Interviewer: The target is a DUF1292 domain-containing protein from an unclassified Ammoniphilus.

Target sequence: MLIAQKQYEKMAEGGSRRLFDFEGYRLLDAVDSEDHQSYILIDYDEDHFHSITLKEAYGLVAIYLSVQNGDVFEQTILDAIEQVIEKKTT

Starting nanobody: QVKLQESGGGLVQPGGSLRLSCASSVPVSSIFRIGWYRQAPGKQRELVAGILSKGTTGYADSVKGRFTISRDDAKNTVFLQMNSLTTEDTAVYYCNALLYLGDDFNFYWGQGTQVTVSS

Here is the predicted structure of the unmutated complex.
């Protein structure tokens, strides 16, 4: 879900941890001031912030590690990120 | 559950060709990524070729120019055309599907098909 920069700032007030960086994208594990956890995907080229689910975040991390191990091609993580960003209403 | 069935393996002479198939229990158009892998005796499994839902393909350097991955949505099947085969291509070949369902990415493996290149 695309979120405003102000909303991102509130979600990360308690701190954040970088899970990975890849090709202008960053995935964060963030906490707000009430210790609620969120996963935030940052698109630095578009200056966009996306709140994503725990399952999506873990899935992207697993794909990223598979790219780093040579088990899938680099385009796989880029397309996976785009797939998560291009969310369908469910 | 997603099920993958490889076929088309067999015995072939060096310089020959084979076409492997990976049939899917779900529409291949709904699969985010399909990859072909191979494992030779005493070696680790290696990526051979991949095709993404948007049509982008990639190949390992060892097969580039000789192998072609493709998909046929009407047949619900992904193919690996293998040309100019050598004994170094002898392995069990596996297909693997990556799906994005219910906010979850999952990998599914086929059982494999044996390819033997021998004179």
């Amino acid at each position: 879900m695309l979120i405003a920069q102000k909303q991102y700032e509130k979600m990360a007030e308690g701190g954040s941890r970088r899970l990975f960086d890849f090709e202008g994208y960053r995935l964060l594990d963030a906490v707000d001031s009430e210790d609620h956890q969120s996963y935030i995907l940052i698109d630095y080229d578009e200056d966009h912030f996306h709140s994503i689910t725990l399952k999506e975040a873990y899935g992207l991390v697993a794909i990223y590690l598979s790219v780093q191990n040579g088990d899938v091609f680099e385009q796989t993580i880029l397309d996976a990120i785009e797939q998560v960003i291009e969310k369908k209403t469910t | 559950q997603v099920k993958l069935q490889e076929s088309g393996g067999g015995l072939v002479q060096p310089g020959g060709s084979l076409r492997l198939s990976c049939a899917s229990s779900v529409p291949v158009s709904s699969i985010f990524r399909i990859g072909w892998y191979r494992q030779a005796p005493g070696k680790q499994r290696e990526l051979v070729a991949g095709i993404l839902s948007k049509g982008t393909t990639g190949y390992a350097d060892s097969v580039k120019g000789r192998f072609t991955i493709s998909r046929d949505d009407a047949k619900n099947t992904v193919f690996l055309q293998m040309n100019s085969l050598t004994t170094e291509d002898t392995a069990v070949y596996y297909c693997n599907a990556l799906l994005y369902l219910g906010d979850d990415f999952n990998f599914y493996w086929g059982q494999g098909t044996q390819v033997t290149v021998s004179s």

Designer: The structures are computed, and every effect on binding is judged from those predictions rather than measured.

Interviewer: Numbering straight along the nanobody chain, the first step is F32Y in CDR1. What happens?

Designer: Predicted binding is sharply reduced. The binder's Phe32 rests against the target's Asp79 and Ala80, but with tyrosine the nanobody cannot be placed reliably. The added hydroxyl may be hard to accommodate there.

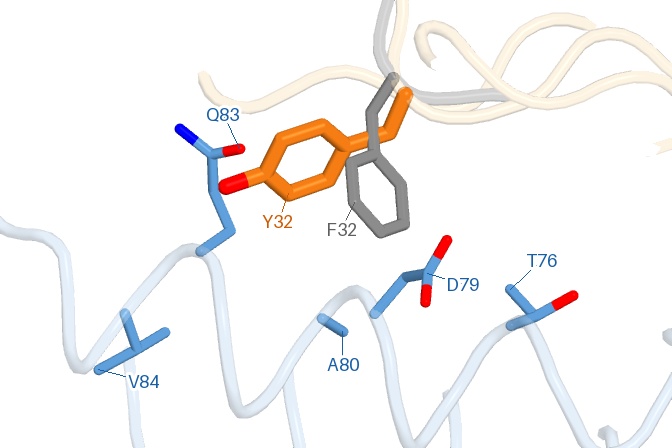
F32Y overlaid on the earlier pose near target Asp79 and Ala80, with the old side chain gray, the new one orange and target residues blue. Here and below, any dashes link polar atoms that lie close in one sampled model; the description keeps to bonds found in a majority of the models.

Interviewer: What about R33F, next door?

Designer: It comes out far behind in the prediction. Arg33 lies against the target's Val72 and Thr76, and phenylalanine leaves no trustworthy binding arrangement. A rigid ring may be a poor substitute for that flexible, charged chain.

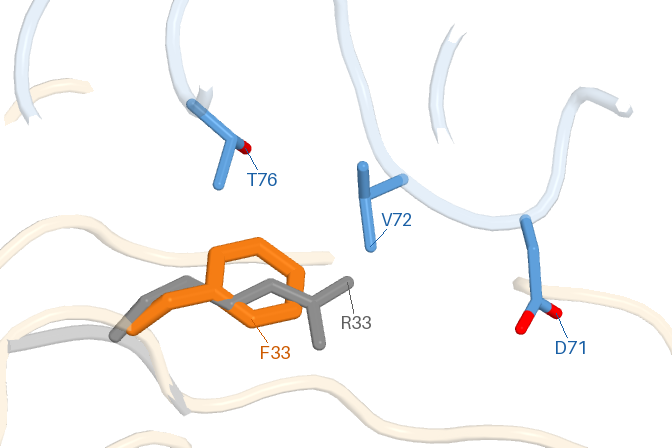
R33F overlaid on the earlier pose, beside target Asp71, Val72 and Thr76.

Interviewer: And F32L?

Designer: Predicted binding is improved, so leucine is carried forward. Leu32 keeps the packing on the target's Asp79 and Ala80 and also reaches Gln83. A smaller, branched hydrophobic side chain probably sits more easily against this helix than a ring does.

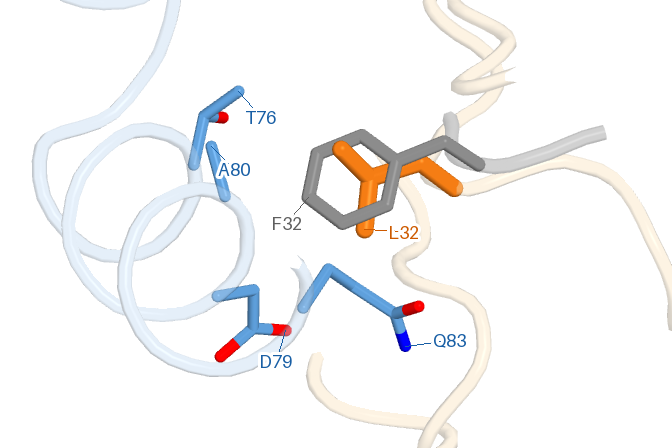
F32L with target Thr76, Asp79, Ala80 and Gln83.

Interviewer: How does K54N in CDR2 fare together with D103E and F107I in CDR3?

Designer: The combination comes out behind in the prediction. Lys54 forms a salt bridge with the target's Glu82, whereas neutral Asn54 only brushes Asp79. Glu103 keeps the salt bridge to the target's Lys87 but loses the backbone hydrogen bond to Glu56. Ile107 gives up phenylalanine's light touch on the target's Ile63 and Val72. Any of these losses could contribute.

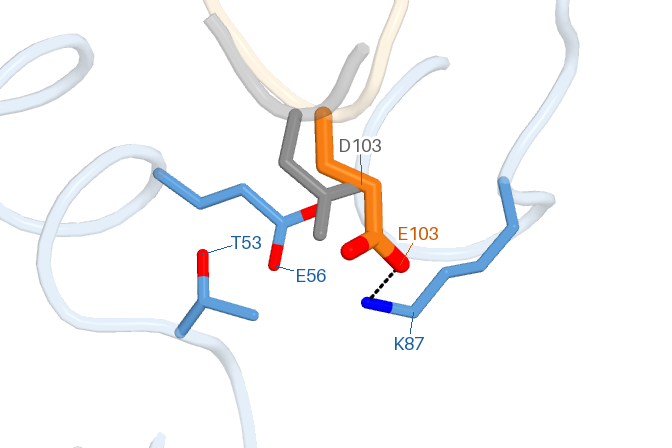
D103E with target Thr53, Glu56 and Lys87.

Interviewer: What do G50F and Y59F in CDR2, plus D103A, do?

Designer: They greatly reduce predicted binding, and no dependable complex emerges. The binder's Gly50 and Tyr59 both graze the target's Phe73, so a new ring at position 50 could crowd it. Alanine at 103 also removes the charge that pairs with the target's Lys87. The swaps' effects cannot be separated.

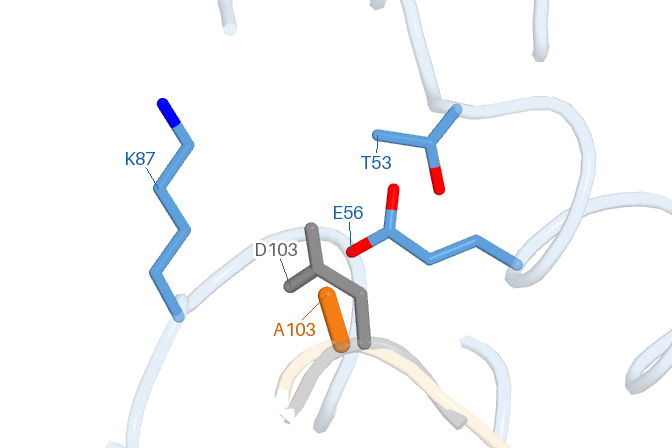
D103A beside target Thr53, Glu56 and Lys87.

Interviewer: Staying in CDR2, what about L52N?

Designer: This one comes out ahead in the prediction and is kept. Leu52 packs against the target's Gln75 and Thr76, while Asn52 lies against Asp79 and hydrogen-bonds to it. An amide can donate a hydrogen bond to a carboxylate, which leucine cannot. That seems to outweigh the lost packing, including that of framework Tyr37 on the target's Asp71.

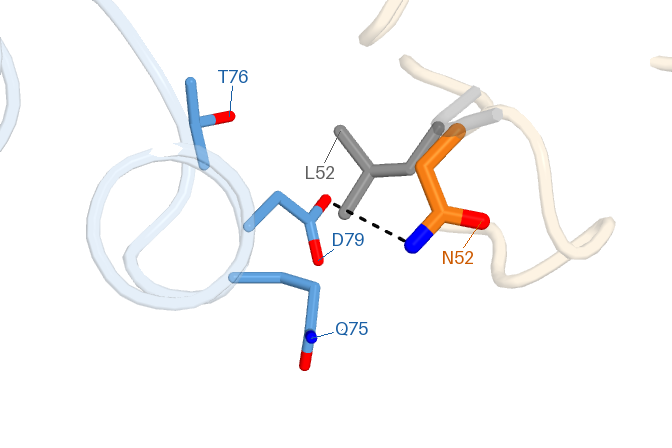
L52N with target Gln75, Thr76 and Asp79.

Interviewer: With Asn52 in place, how does L32F go?

Designer: It falls far behind the best design so far in the prediction. Phe32 touches the target's Asp79 and Ala80, as leucine does, and adds Gln83. The framework even gains contacts with the target's Asp71, including a salt bridge from Arg45. But Asn52, Tyr100 and Phe105 lose their packing on the target's Asp79, Val84 and Leu60, respectively. The ring may shift the nanobody and loosen the fit of its other loops.

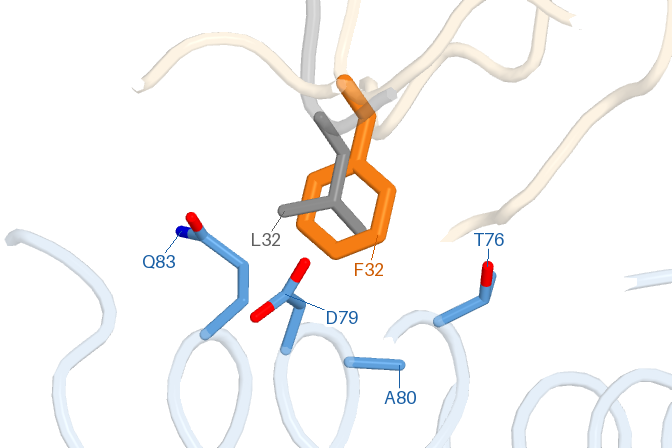
L32F with target Thr76, Asp79, Ala80 and Gln83.

Interviewer: Next come R33T, N52R and Y100M, one in each CDR. What is the result?

Designer: A large drop in predicted binding. Position 33 makes only faint contact before and after. Arg52 forms a salt bridge with the target's Asp79 and packs on Gln75, and Asp103 gains contacts with the target's Thr53 and Lys55. Met100, however, lacks tyrosine's hydrogen bond to the target's Glu56 and its packing on Val84 and Lys87. Those losses are plausible causes, though no swap is isolated.

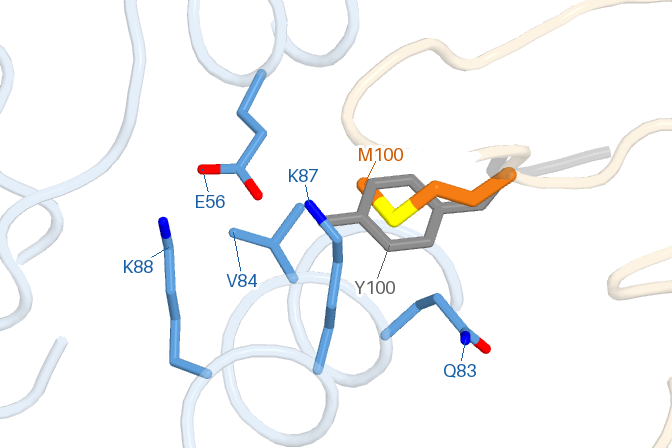
Y100M with target Glu56, Gln83, Val84, Lys87 and Lys88.

Interviewer: And I34V in CDR1, S53R in CDR2 and D104E in CDR3?

Designer: Together they improve predicted binding, and all are carried forward. Position 34 has no stable contact with the target either way. Neither does Ser53, but Arg53 reaches the target's Gln83 with a hydrogen bond. Glu104 packs against the target's Lys55, which aspartate only skims. Tyr100 loses its packing on the target's Val84. The longer side chains at 53 and 104 may help, but the credit belongs to the set.

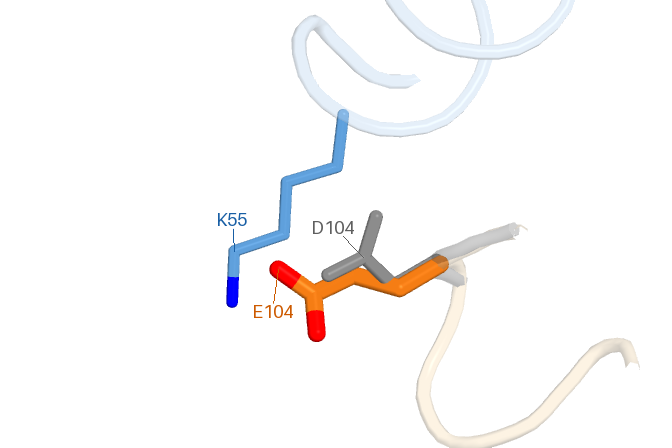
D104E beside target Lys55.

Interviewer: What does D103S do on its own?

Designer: Predicted binding is reduced. Ser103 still rests on the target's Glu56, but the backbone hydrogen bond to it and the salt bridge to Lys87 are gone. Aspartate sits close to the like charge of Glu56, so removing it might look attractive. Its favorable interactions apparently outweigh that repulsion.

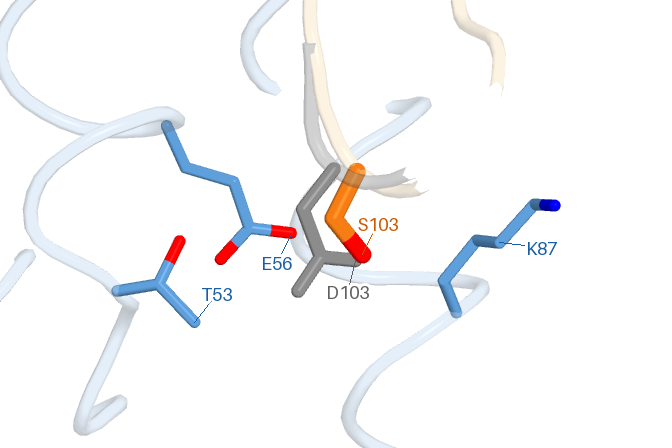
D103S with target Thr53, Glu56 and Lys87.

Interviewer: How about Y100W, E104A and F105Y, all in CDR3?

Designer: The prediction puts that variant far behind. Trp100 loses the hydrogen bond to the target's Glu56 and bonds to the backbone of Thr89 instead. Ala104 no longer reaches the target's Lys55. Tyr105 hydrogen-bonds to the target's Gln83 and the backbone of Ala80, but gives up phenylalanine's packing on Leu60 and Val84.

Elsewhere, Asp103 gains a salt bridge to the target's Lys55 but loses its backbone bond to Glu56. Arg53 lets go of the target's Gln83 and ends up near the like charge of Lys88. The loop appears to settle differently, and its new polar contacts do not seem to compensate.

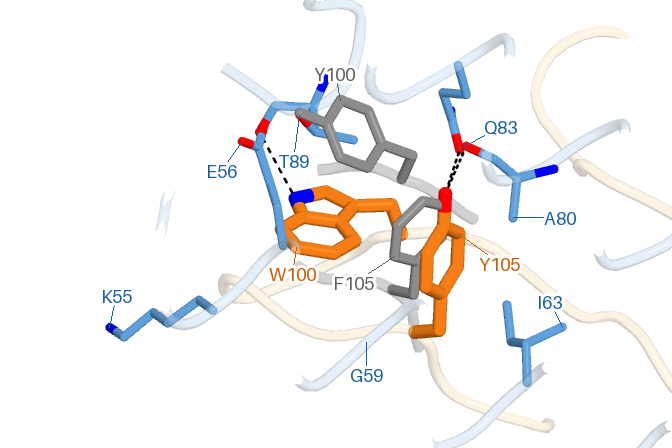
F105Y and Y100W with target Lys55, Glu56, Gly59, Ile63, Ala80, Gln83 and Thr89.

Interviewer: What happens with R53K?

Designer: Predicted binding is essentially unchanged, and arginine stays. Lys53 also hydrogen-bonds to the target's Gln83, which suggests that either long, positively charged donor can do the job.

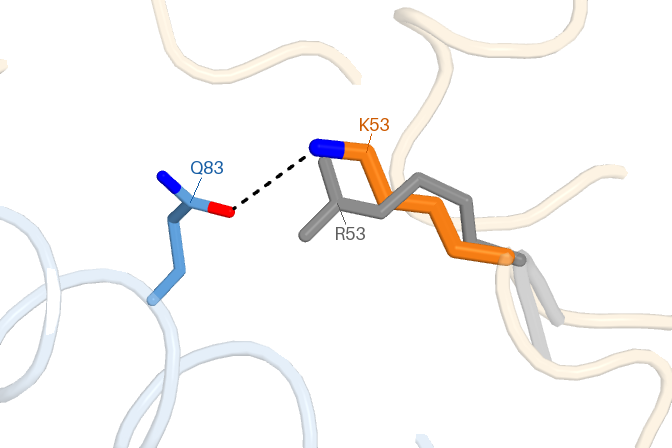
R53K beside target Gln83.

Interviewer: And R53K combined with G58Y, also in CDR2, and F105I?

Designer: That comes out far behind in the prediction, with no reliable placement on the target. Lysine is tolerated alone, so suspicion falls on the other swaps. Gly58 lies at the edge of the target's Phe73, where tyrosine may not fit. Phe105 covers the target's Gly59, Leu60, Ile63, Ala80 and Val84, a nonpolar patch that isoleucine may not fill.

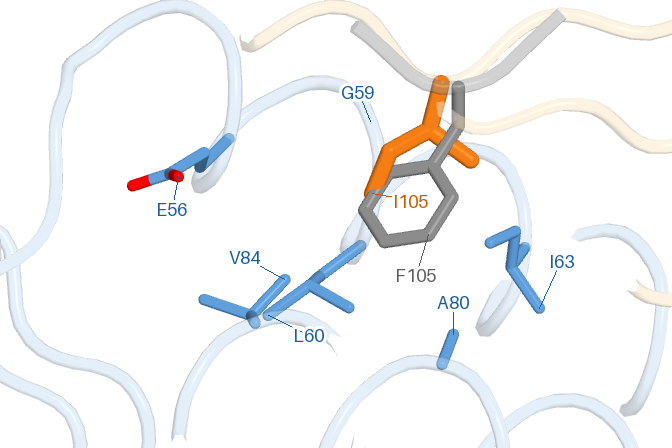
F105I beside target Glu56, Gly59, Leu60, Ile63, Ala80 and Val84.

Interviewer: How does F107Y fare?

Designer: It reduces predicted binding. In the best design so far, Phe107 packs against the target's Ile63 and Val72. Tyr107 only grazes those residues and Ser66, and the binder's Leu98 also comes off Ile63. The hydroxyl probably keeps the ring from settling on this hydrophobic surface.

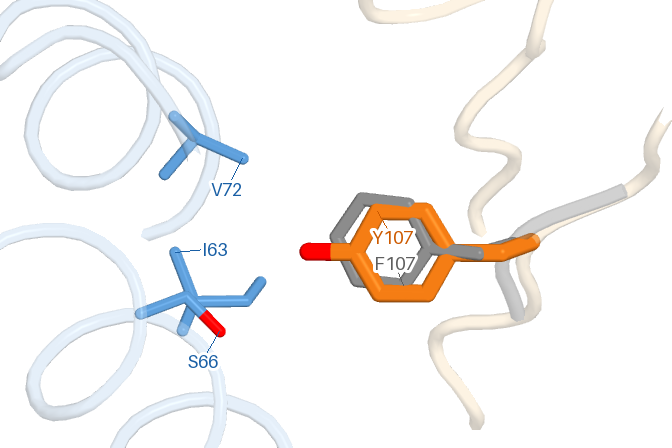
F107Y with target Ile63, Ser66 and Val72.

Interviewer: What about Y59M?

Designer: The prediction comes out about level, so tyrosine stays. Both side chains make only glancing contact with the target's Phe73, and the ring at this peripheral position seems to add little.

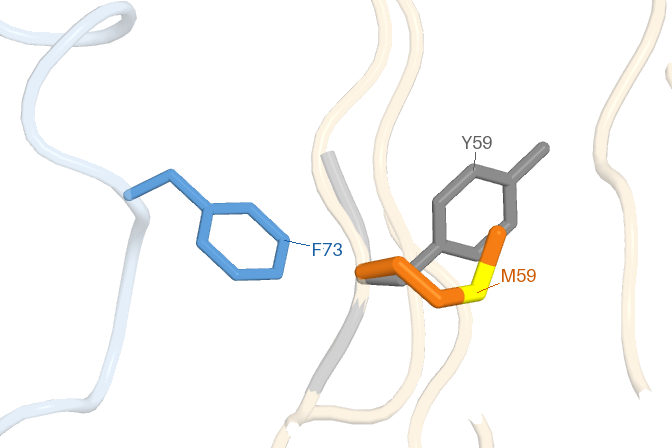
Y59M beside target Phe73.

Interviewer: And F107L?

Designer: It comes out behind in the prediction. Leu107 makes no lasting contact with the target, and Leu98 again loses its packing on the target's Ile63. Leucine is hydrophobic but probably lacks the reach. With the tyrosine result, this suggests that Phe107 both meets the target and supports Leu98.

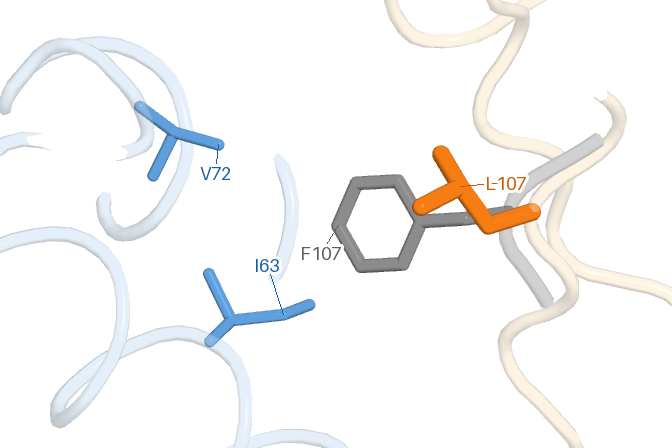
F107L with target Ile63 and Val72.

Interviewer: What does F105V do?

Designer: Predicted binding is greatly reduced, and the nanobody finds no convincing position on the target. This swap isolates position 105. Valine is probably too small to replace the ring across the target's Gly59, Leu60, Ile63, Ala80 and Val84, which points to Phe105 as an anchor.

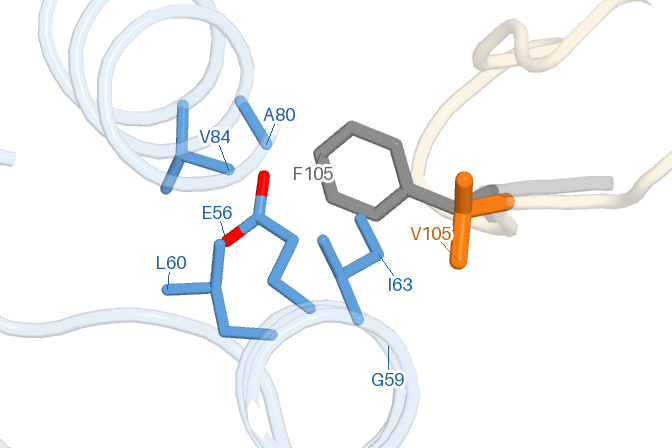
F105V beside target Glu56, Gly59, Leu60, Ile63, Ala80 and Val84.

Interviewer: Which design is best overall?

Designer: The one carrying F32L, I34V, L52N, S53R and D104E. It comes out far ahead of the starting nanobody in the prediction, with a confidently modelled interface.

Final sequence: QVKLQESGGGLVQPGGSLRLSCASSVPVSSILRVGWYRQAPGKQRELVAGINRKGTTGYADSVKGRFTISRDDAKNTVFLQMNSLTTEDTAVYYCNALLYLGDEFNFYWGQGTQVTVSS

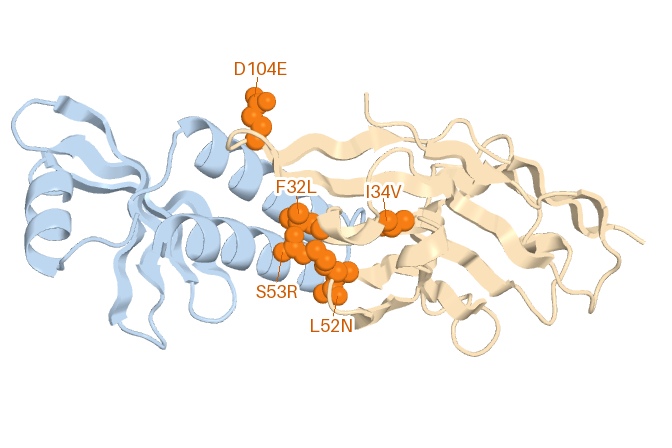
The final complex, with the target pale blue, the binder pale orange and side chains that differ from the start as orange spheres.

Interviewer: So what does this target want from a binder?

Designer: The predictions favor a hydrophobic center supplied by CDR3. Phe105 covers the target's helical patch from Gly59, Leu60 and Ile63 across to Ala80 and Val84, while Phe107 and Leu98 meet Ile63. At position 32, near the target's Gln83, they prefer leucine to an aromatic ring.

Around that center they favor well-placed polar groups: Asn52 for the target's Asp79, arginine or lysine at 53 for Gln83, and Asp103 for Lys87 and the Glu56 backbone. The best design also pairs Tyr100 with the target's Glu56, Lys54 with Glu82 and Glu104 with Lys55, though these positions change only in combined steps. Framework Tyr37 and Leu47 hold the target's loop from Asp71 to Phe73.

The predictions argue against shrinking Phe105 or Phe107, adding a hydroxyl at 107, placing a ring at 32 or 33, and replacing Asp103 just to relieve its repulsion. Bulky replacements for Gly50 and Gly58 deserve caution, on evidence from combined swaps only. New hydrogen bonds or salt bridges do not ensure better predicted binding when the central packing loosens.